The target is a gag protein from the fungus Colletotrichum truncatum. Its site is mostly helical, with nonpolar residues among charged and polar ones.

Target sequence: MERPKRPEIYDHPKTGKAEVLNEDADYETRAQALEELSAANLALYKERRSEYMERSKTHEAFLKGIRVLEDWVRDTVSTSLLKSCCTADRALDRWVYALKERVGITTRERRTAASEAYKRALQIPERKRLATKKELEE

The starting design is a 64-residue minibinder: MSEEEKEAEKLAEILLELLEVFESFVEQGLIDPSAKEELIKLLRAQAENGNDGFKEILEAFEEA

Structure prediction before any mutation:
Amino acid sequence: MERPKRPEIYDHPKTGKAEVLNEDADYETRAQALEELSAANLALYKERRSEYMERSKTHEAFLKGIRVLEDWVRDTVSTSLLKSCCTADRALDRWVYALKERVGITTRERRTAASEAYKRALQIPERKRLATKKELEE
Amino acid sequence: MSEEEKEAEKLAEILLELLEVFESFVEQGLIDPSAKEELIKLLRAQAENGNDGFKEILEAFEEA
């Protein structure tokens, strides 16, 4: 997943295009500092900055989650499998793919049931209610 | 779909696939059966540190 992009001072919050804050200026005279922005554009920049900070926080939580899983794999699987399947130059999803290939896992029915549980869980971060105890399966 | 939703979906998918691998490893005697309990502890610690996505996923798994 890509790191969120930090907003630039002169970007227009609605269009994402560079904004000329001086009506007679060409592209190179766009605002280079916050004090050059109009009050309206400063408010919009602050809103974009706040959205960036929130997305950045969520992205860092994702990276930490990935690290937790990586550490668990390193602590759980044998050194032989780590060397062949879980090299440092690979992302975690490649580790999982290589491990599945090694053990021959292709059970589609387990994946379908758990995928439905994950889809419900994904709705919870969007302020949906907690899942009831109805459809989660192992 | 938003980047946050994509990240949460990716993490959940990876967790699902790891659990499948883990169950097979236990069946083959490659890892200790207690590894599921260790994973649950790690997920719970992440939820306590403010990763709300892990908290809700963990609660769904614990109800099973």
């Amino acid at each position: 997943m890509e790191r969120p992009k930090r907003p630039e001072i002169y970007d227009h919050p609605k269009t994402g295009k560079a904004e000329v804050l001086n009506e007679d200026a060409d592209y190179e005279t766009r605002a280079q500092a916050l004090e050059e922005l109009s009050a309206a554009n400063l408010a919009l920049y602050k809103e974009r900055r706040s959205e960036y900070m929130e997305r950045s926080k969520t992205h860092e939580a994702f990276l930490k989650g990935i690290r937790v899983l990586e550490d668990w794999v390193r602590d759980t699987v044998s050194t032989s499998l780590l060397k062949s399947c879980c090299t440092a130059d690979r992302a975690l999803d490649r580790w999982v793919y290589a491990l599945k290939e090694r053990v021959g896992i292709t059970t589609r029915e387990r994946r379908t049931a758990a995928s439905e549980a994950y889809k419900r869980a994904l709705q919870i971060p969007e302020r949906k209610r907690l899942a009831t105890k109805k459809e989660l399966e192992e | 779909m938003s980047e946050e939703e994509k990240e949460a979906e990716k993490l959940a998918e990876i967790l699902l696939e790891l659990l499948e691998v883990f169950e097979s490893f236990v069946e083959q005697g490659l890892i200790d059966p207690s590894a599921k309990e260790e994973l649950i502890k790690l997920l719970r610690a992440q939820a306590e540190n403010g990763n709300d996505g892990f908290k809700e996923i963990l609660e769904a798994f614990e109800e099973a």

Structures and outcomes here are all computed, with no binding measurements behind them.

Problem: What does Gln46→Phe do in the binder's second helix?

Solution: The design is expected to be a weaker binder. Gln46 rests against the target's Lys64 and Val68, whereas phenylalanine leaves the model without a reliable placement. A rigid ring may suit this partly charged spot less than a flexible amide.

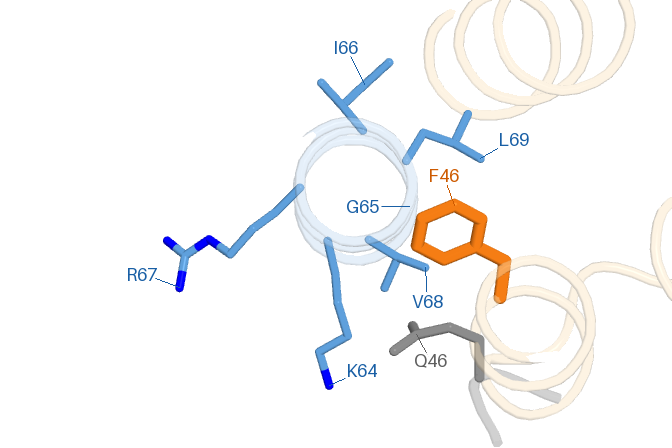
Gln46→Phe is overlaid on the earlier pose near Lys64 and Val68, with the old side chain gray, the new one orange and target residues blue. In every panel, a dashed line is a polar contact in that particular model; the text goes by what most predictions agree on, which may be fewer bonds.

Problem: How does Leu16→Phe in the first helix fare?

Solution: It is predicted to be damaging. Leu16 has no consistent contact with the target, yet the variant cannot be placed with confidence. The contacts do not explain why.

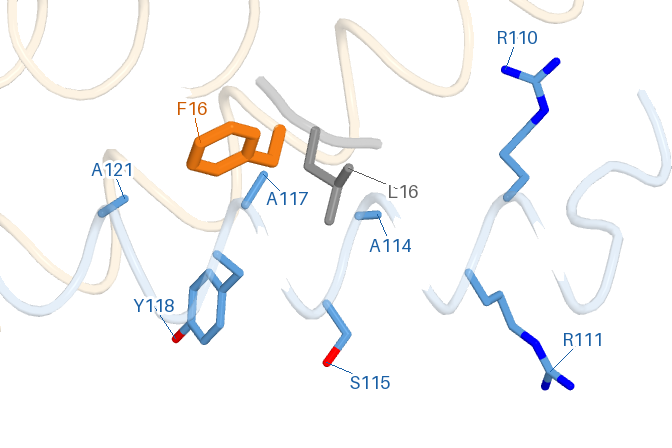
Leu16→Phe is shown with the target's Arg111, Ala114 and Tyr118.

Problem: What follows from Val21→Lys, further along that helix?

Solution: Binding becomes far less likely, by the model. Val21 nestles against the target's Leu99, Lys100 and Ile105, and no dependable pose emerges with lysine. A positive charge probably sits badly among nonpolar groups and beside another lysine.

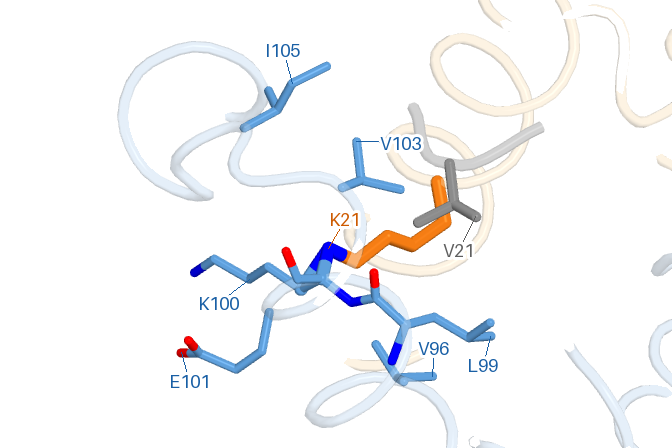
Val21→Lys is shown with the target's Leu99, Lys100 and Ile105.

Problem: What is the effect of Leu18→Phe?

Solution: A much weaker binder is expected. Leu18, in the first helix, meets a hydrophobic cluster formed by the target's Leu69, Trp72, Val73 and Val96. With phenylalanine the arrangement becomes uncertain. Both side chains are nonpolar, so size or shape is the likely difficulty.

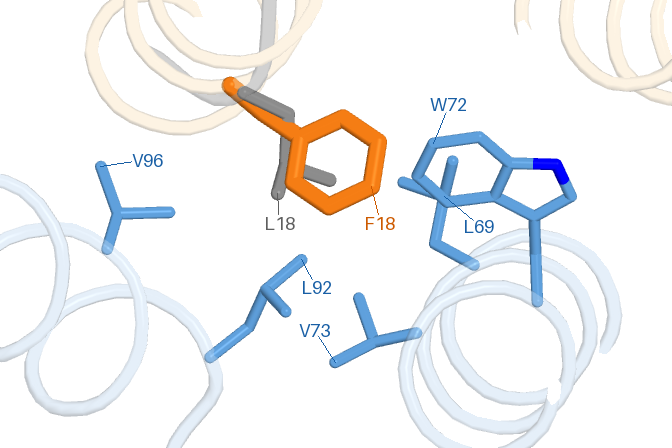
Leu18→Phe is shown with the target's Leu69, Trp72, Val73 and Val96.

Problem: How does Val21→Phe compare with the best design so far?

Solution: The replacement is predicted to be damaging. Valine's fit against the target's Leu99, Lys100 and Ile105 gives way to an unreliable pose. Together with the lysine result, this suggests limited room here.

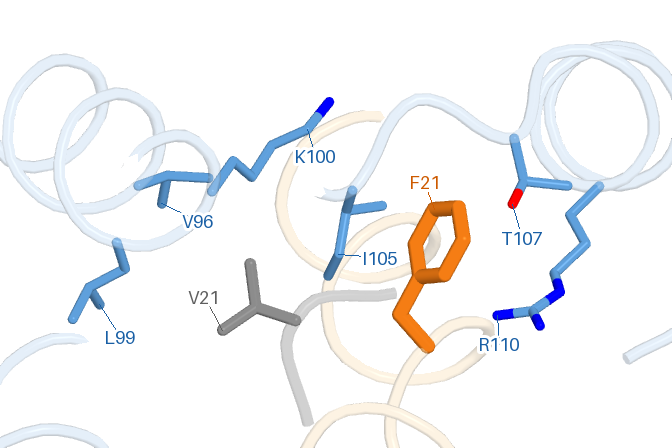
Val21→Phe is overlaid on the earlier pose near the target's Leu99, Lys100 and Ile105.

Problem: What does Ala60→Val do in the third helix?

Solution: It is predicted to be tolerated, with no real gain. The pose moves, but neither side chain makes lasting contact with the target, which may be why the added bulk matters little. The starting design is retained.

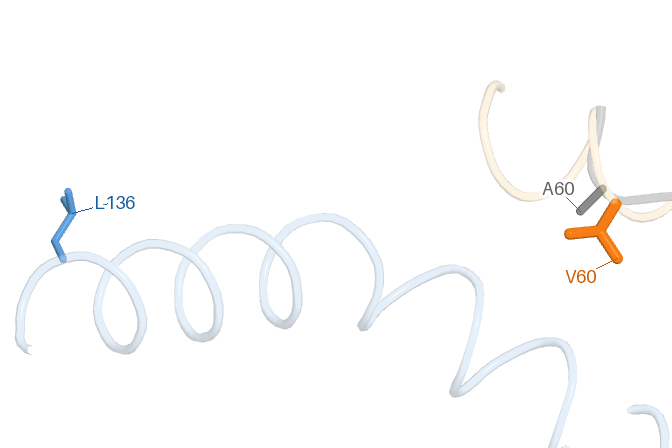
Ala60→Val is shown with the target's Leu136.

Problem: What comes of Glu4→Asn, early in the first helix?

Solution: This design is expected to be a stronger binder and becomes the best design so far. Glu4 lies against the target's Arg55 and Thr58. Asn4 still touches Thr58 and hydrogen-bonds to Arg55, while the binder shifts and its Glu7 gains a salt bridge to Arg55. The shorter, neutral side chain may free that arginine to pair with Glu7.

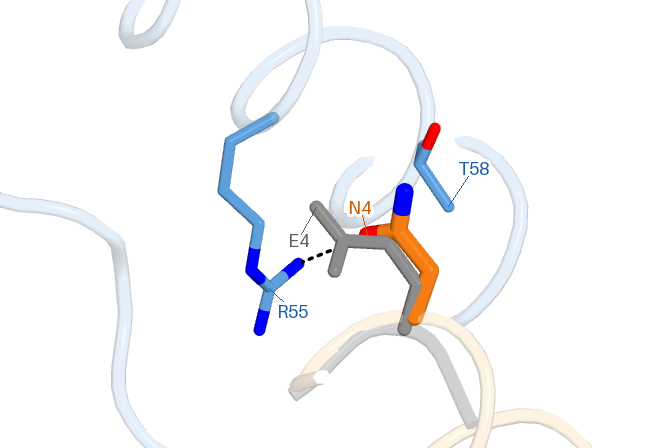
Glu4→Asn is shown with the target's Arg55 and Thr58.

Problem: With Asn4 in place, how does Glu17→Asp fare?

Solution: By the model, it is less likely to bind. Glu17, in the first helix, only grazes the target's Val96 and Lys100. Aspartate presses against both and forms salt bridges with Lys100 and Arg111. As the pose moves, the binder's Phe22 gains contact with Val77 and its Lys6 loses Met1. These contacts leave the decline unexplained: added salt bridges need not improve a design.

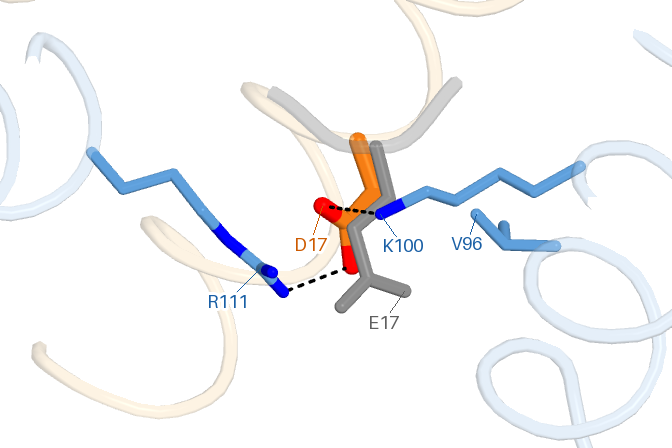
Glu17→Asp is shown in the new pose with the target's Val96, Lys100 and Arg111.

Problem: What does Gly50→Met do in the loop after the second helix?

Solution: It is predicted to be advantageous and is carried forward. Glycine has no regular target contact, and methionine just brushes the target's Ala61. The binder shifts, with its Asn51 losing a hydrogen bond to the Ala61 backbone and its Phe54 leaving Gly65 and Leu69. The contacts hardly explain the gain, though replacing flexible glycine might steady the loop.

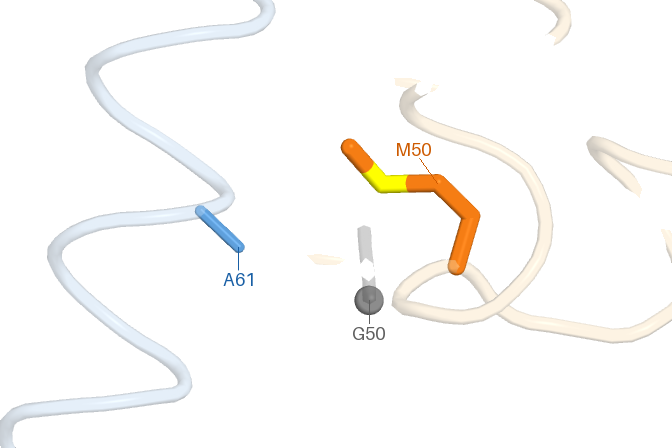
Gly50→Met is shown in the new pose with the target's Ala61.

Problem: What happens with Val21→Thr?

Solution: Expected binding is weaker. Valine now lies against the target's Lys100, and threonine does the same. Their shapes are similar, so the hydroxyl that replaces a methyl is the likely cause. All the variants here fit a preference for a compact, nonpolar side chain.

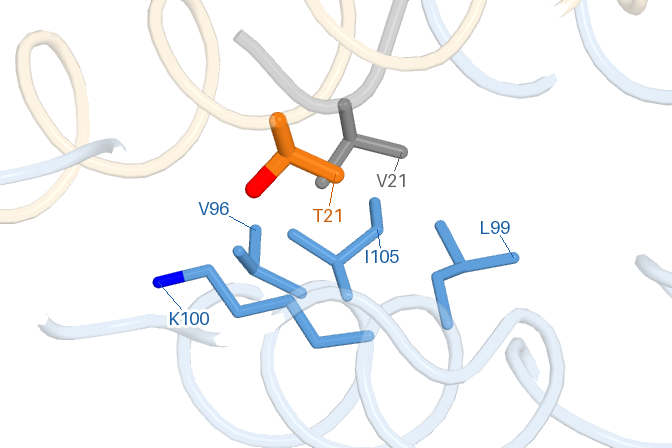
Val21→Thr is shown with the target's Leu99, Lys100 and Ile105.

Problem: How does Phe61→Tyr in the third helix fare?

Solution: The model makes binding less likely. The pose changes, but neither ring consistently touches the target, so the contacts offer no reason. The hydroxyl might disturb the binder's own packing.

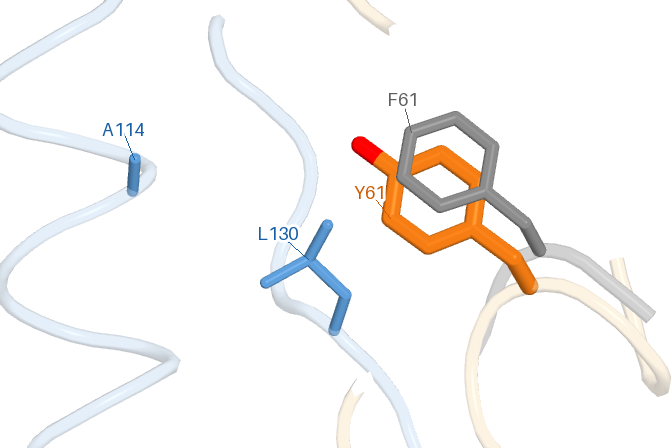
Phe61→Tyr is shown with the target's Ala114 and Leu130.

Problem: What is the effect of Gln46→Ser?

Solution: A weaker binder is predicted. Glutamine leans on the target's Lys64, while serine loses that contact and scarcely reaches Val68. Since phenylalanine also does poorly, the position may need both length and flexibility.

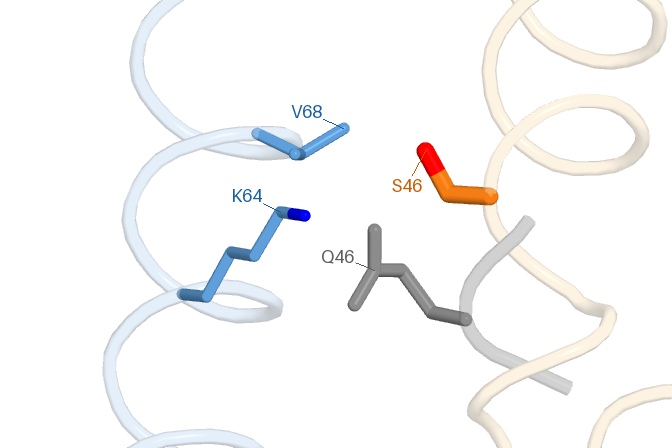
Gln46→Ser is shown with the target's Lys64 and Val68.

Problem: What does Ala35→Lys do in the second helix?

Solution: It is predicted to be advantageous, giving a new best design so far. Ala35 touches the target's Trp72 and hydrogen-bonds to it through the binder's backbone. Lysine keeps these contacts, lies against Thr76 and adds a hydrogen bond to the backbone of Asp75. Its long carbon chain probably supplies packing while its amino group reaches a polar partner.

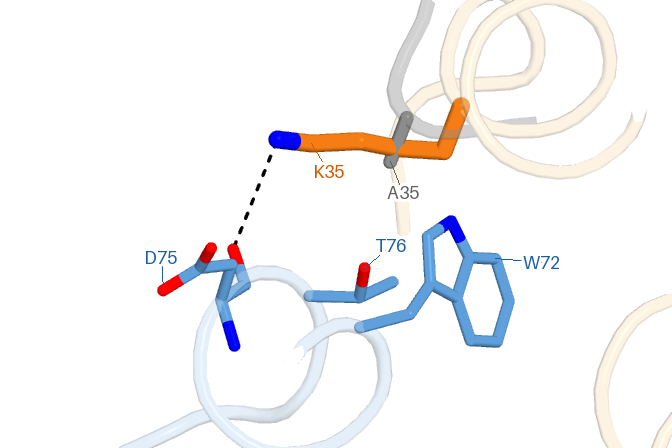
Ala35→Lys is shown with the target's Trp72, Asp75 and Thr76.

Problem: What follows from Met50→Gln in the loop?

Solution: The design is more likely to bind, by the model, and glutamine is kept. Methionine only skims the target's Ala61, whereas glutamine hydrogen-bonds to its backbone. An amide of similar length seems better suited to this exposed stretch of main chain.

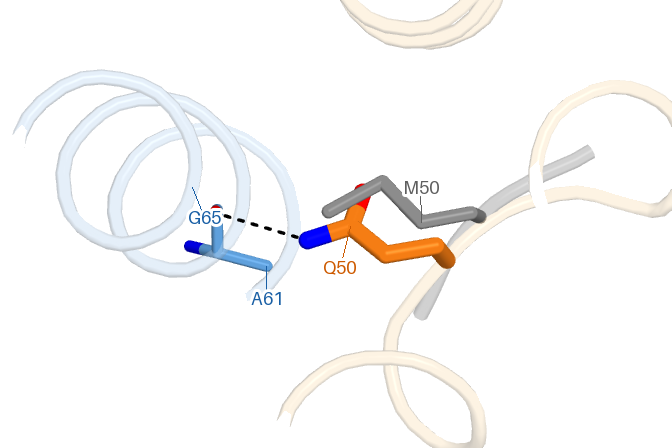
Met50→Gln is shown with the target's Ala61 and Gly65.

Problem: How does Glu7→Leu in the first helix fare?

Solution: Predicted binding is about the same, so Glu7 stays. Both side chains contact the target's Met1, His59 and Phe62. Leucine adds Thr58 but gives up the Arg55 salt bridge and His59 hydrogen bond, and the binder's Lys10 stops packing against Asp93. Nonpolar contact may offset these losses.

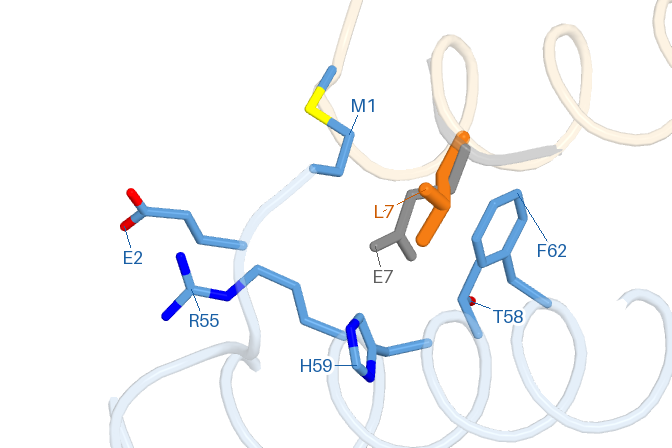
Glu7→Leu is shown with the target's Met1, Arg55, Thr58, His59 and Phe62.

Problem: What comes of Asn4→Ser?

Solution: The replacement is predicted to be tolerated, and Asn4 remains. Serine loses the target's Arg55 and hydrogen-bonds to Thr58 instead, which it still lies against. Elsewhere, the binder's Leu16 meets Leu122, and its Glu23 touches and hydrogen-bonds to Tyr118. Either short, neutral, polar residue appears to serve.

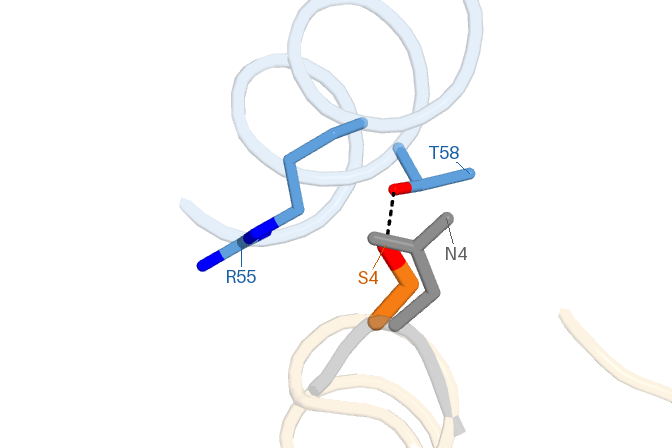
Asn4→Ser is shown in the new pose with the target's Arg55 and Thr58.

Problem: What does Leu42→Lys do in the second helix?

Solution: Expected binding changes little, and Leu42 is retained. Both residues rest on the target's Val68 and Trp72, lysine presumably through its carbon chain. The binder's Gln28 also gains a hydrogen bond to the Val103 backbone, with no net benefit.

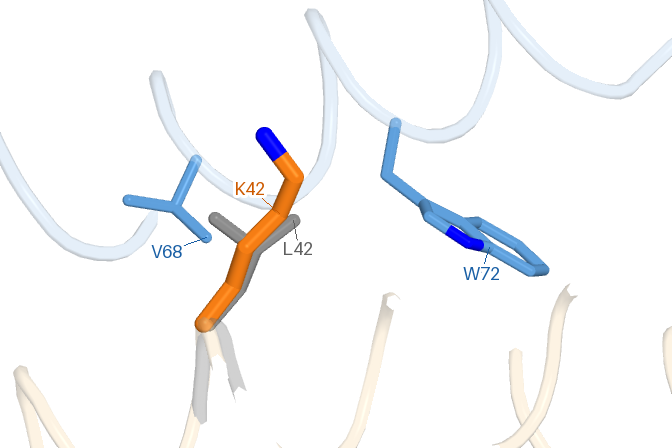
Leu42→Lys is shown in the new pose with the target's Val68 and Trp72.

The best design overall carries Glu4→Asn/Ala35→Lys/Gly50→Gln. It is expected to be a much stronger binder than the start, and its interface is modelled with confidence.

Final sequence: MSENEKEAEKLAEILLELLEVFESFVEQGLIDPSKKEELIKLLRAQAENQNDGFKEILEAFEEA

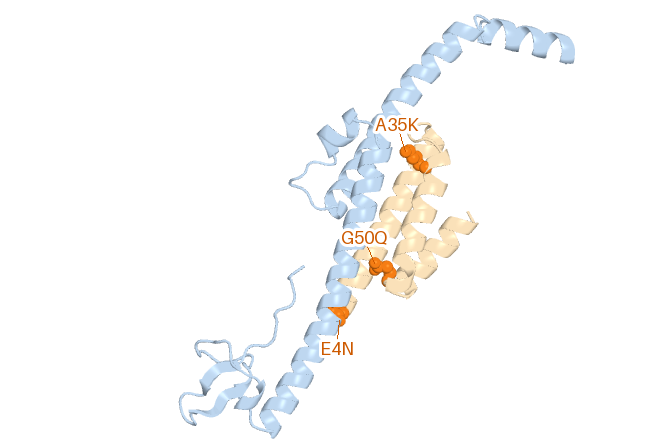
The final complex shows the target in pale blue, the binder in pale orange and the side chains that differ from the start as orange spheres.

For this target, the predictions favor a closely fitted nonpolar center. The binder's Leu18 meets the target's Leu69, Trp72, Val73 and Val96, and compact Val21 lies against Lys100. The binder's Phe22, Leu39 and Leu42 gather around Trp72, while its Leu11, Ile14 and Phe25 extend the packing toward Phe62, Leu92 and Leu99, respectively. Of these supporting positions, only 42 is tested, and it accepts lysine.

Around that center, the predictions favor polar side chains of suitable reach: asparagine or serine at binder position 4 near the target's Arg55 and Thr58, lysine at 35 toward the Asp75 backbone, and glutamine at both 46, beside Lys64, and 50, by the Ala61 backbone. Position 7 takes glutamate or leucine. The model disfavors phenylalanine at 16, 18, 21 and 46, lysine or threonine at 21, shortening to aspartate at 17 or serine at 46, and tyrosine at 61.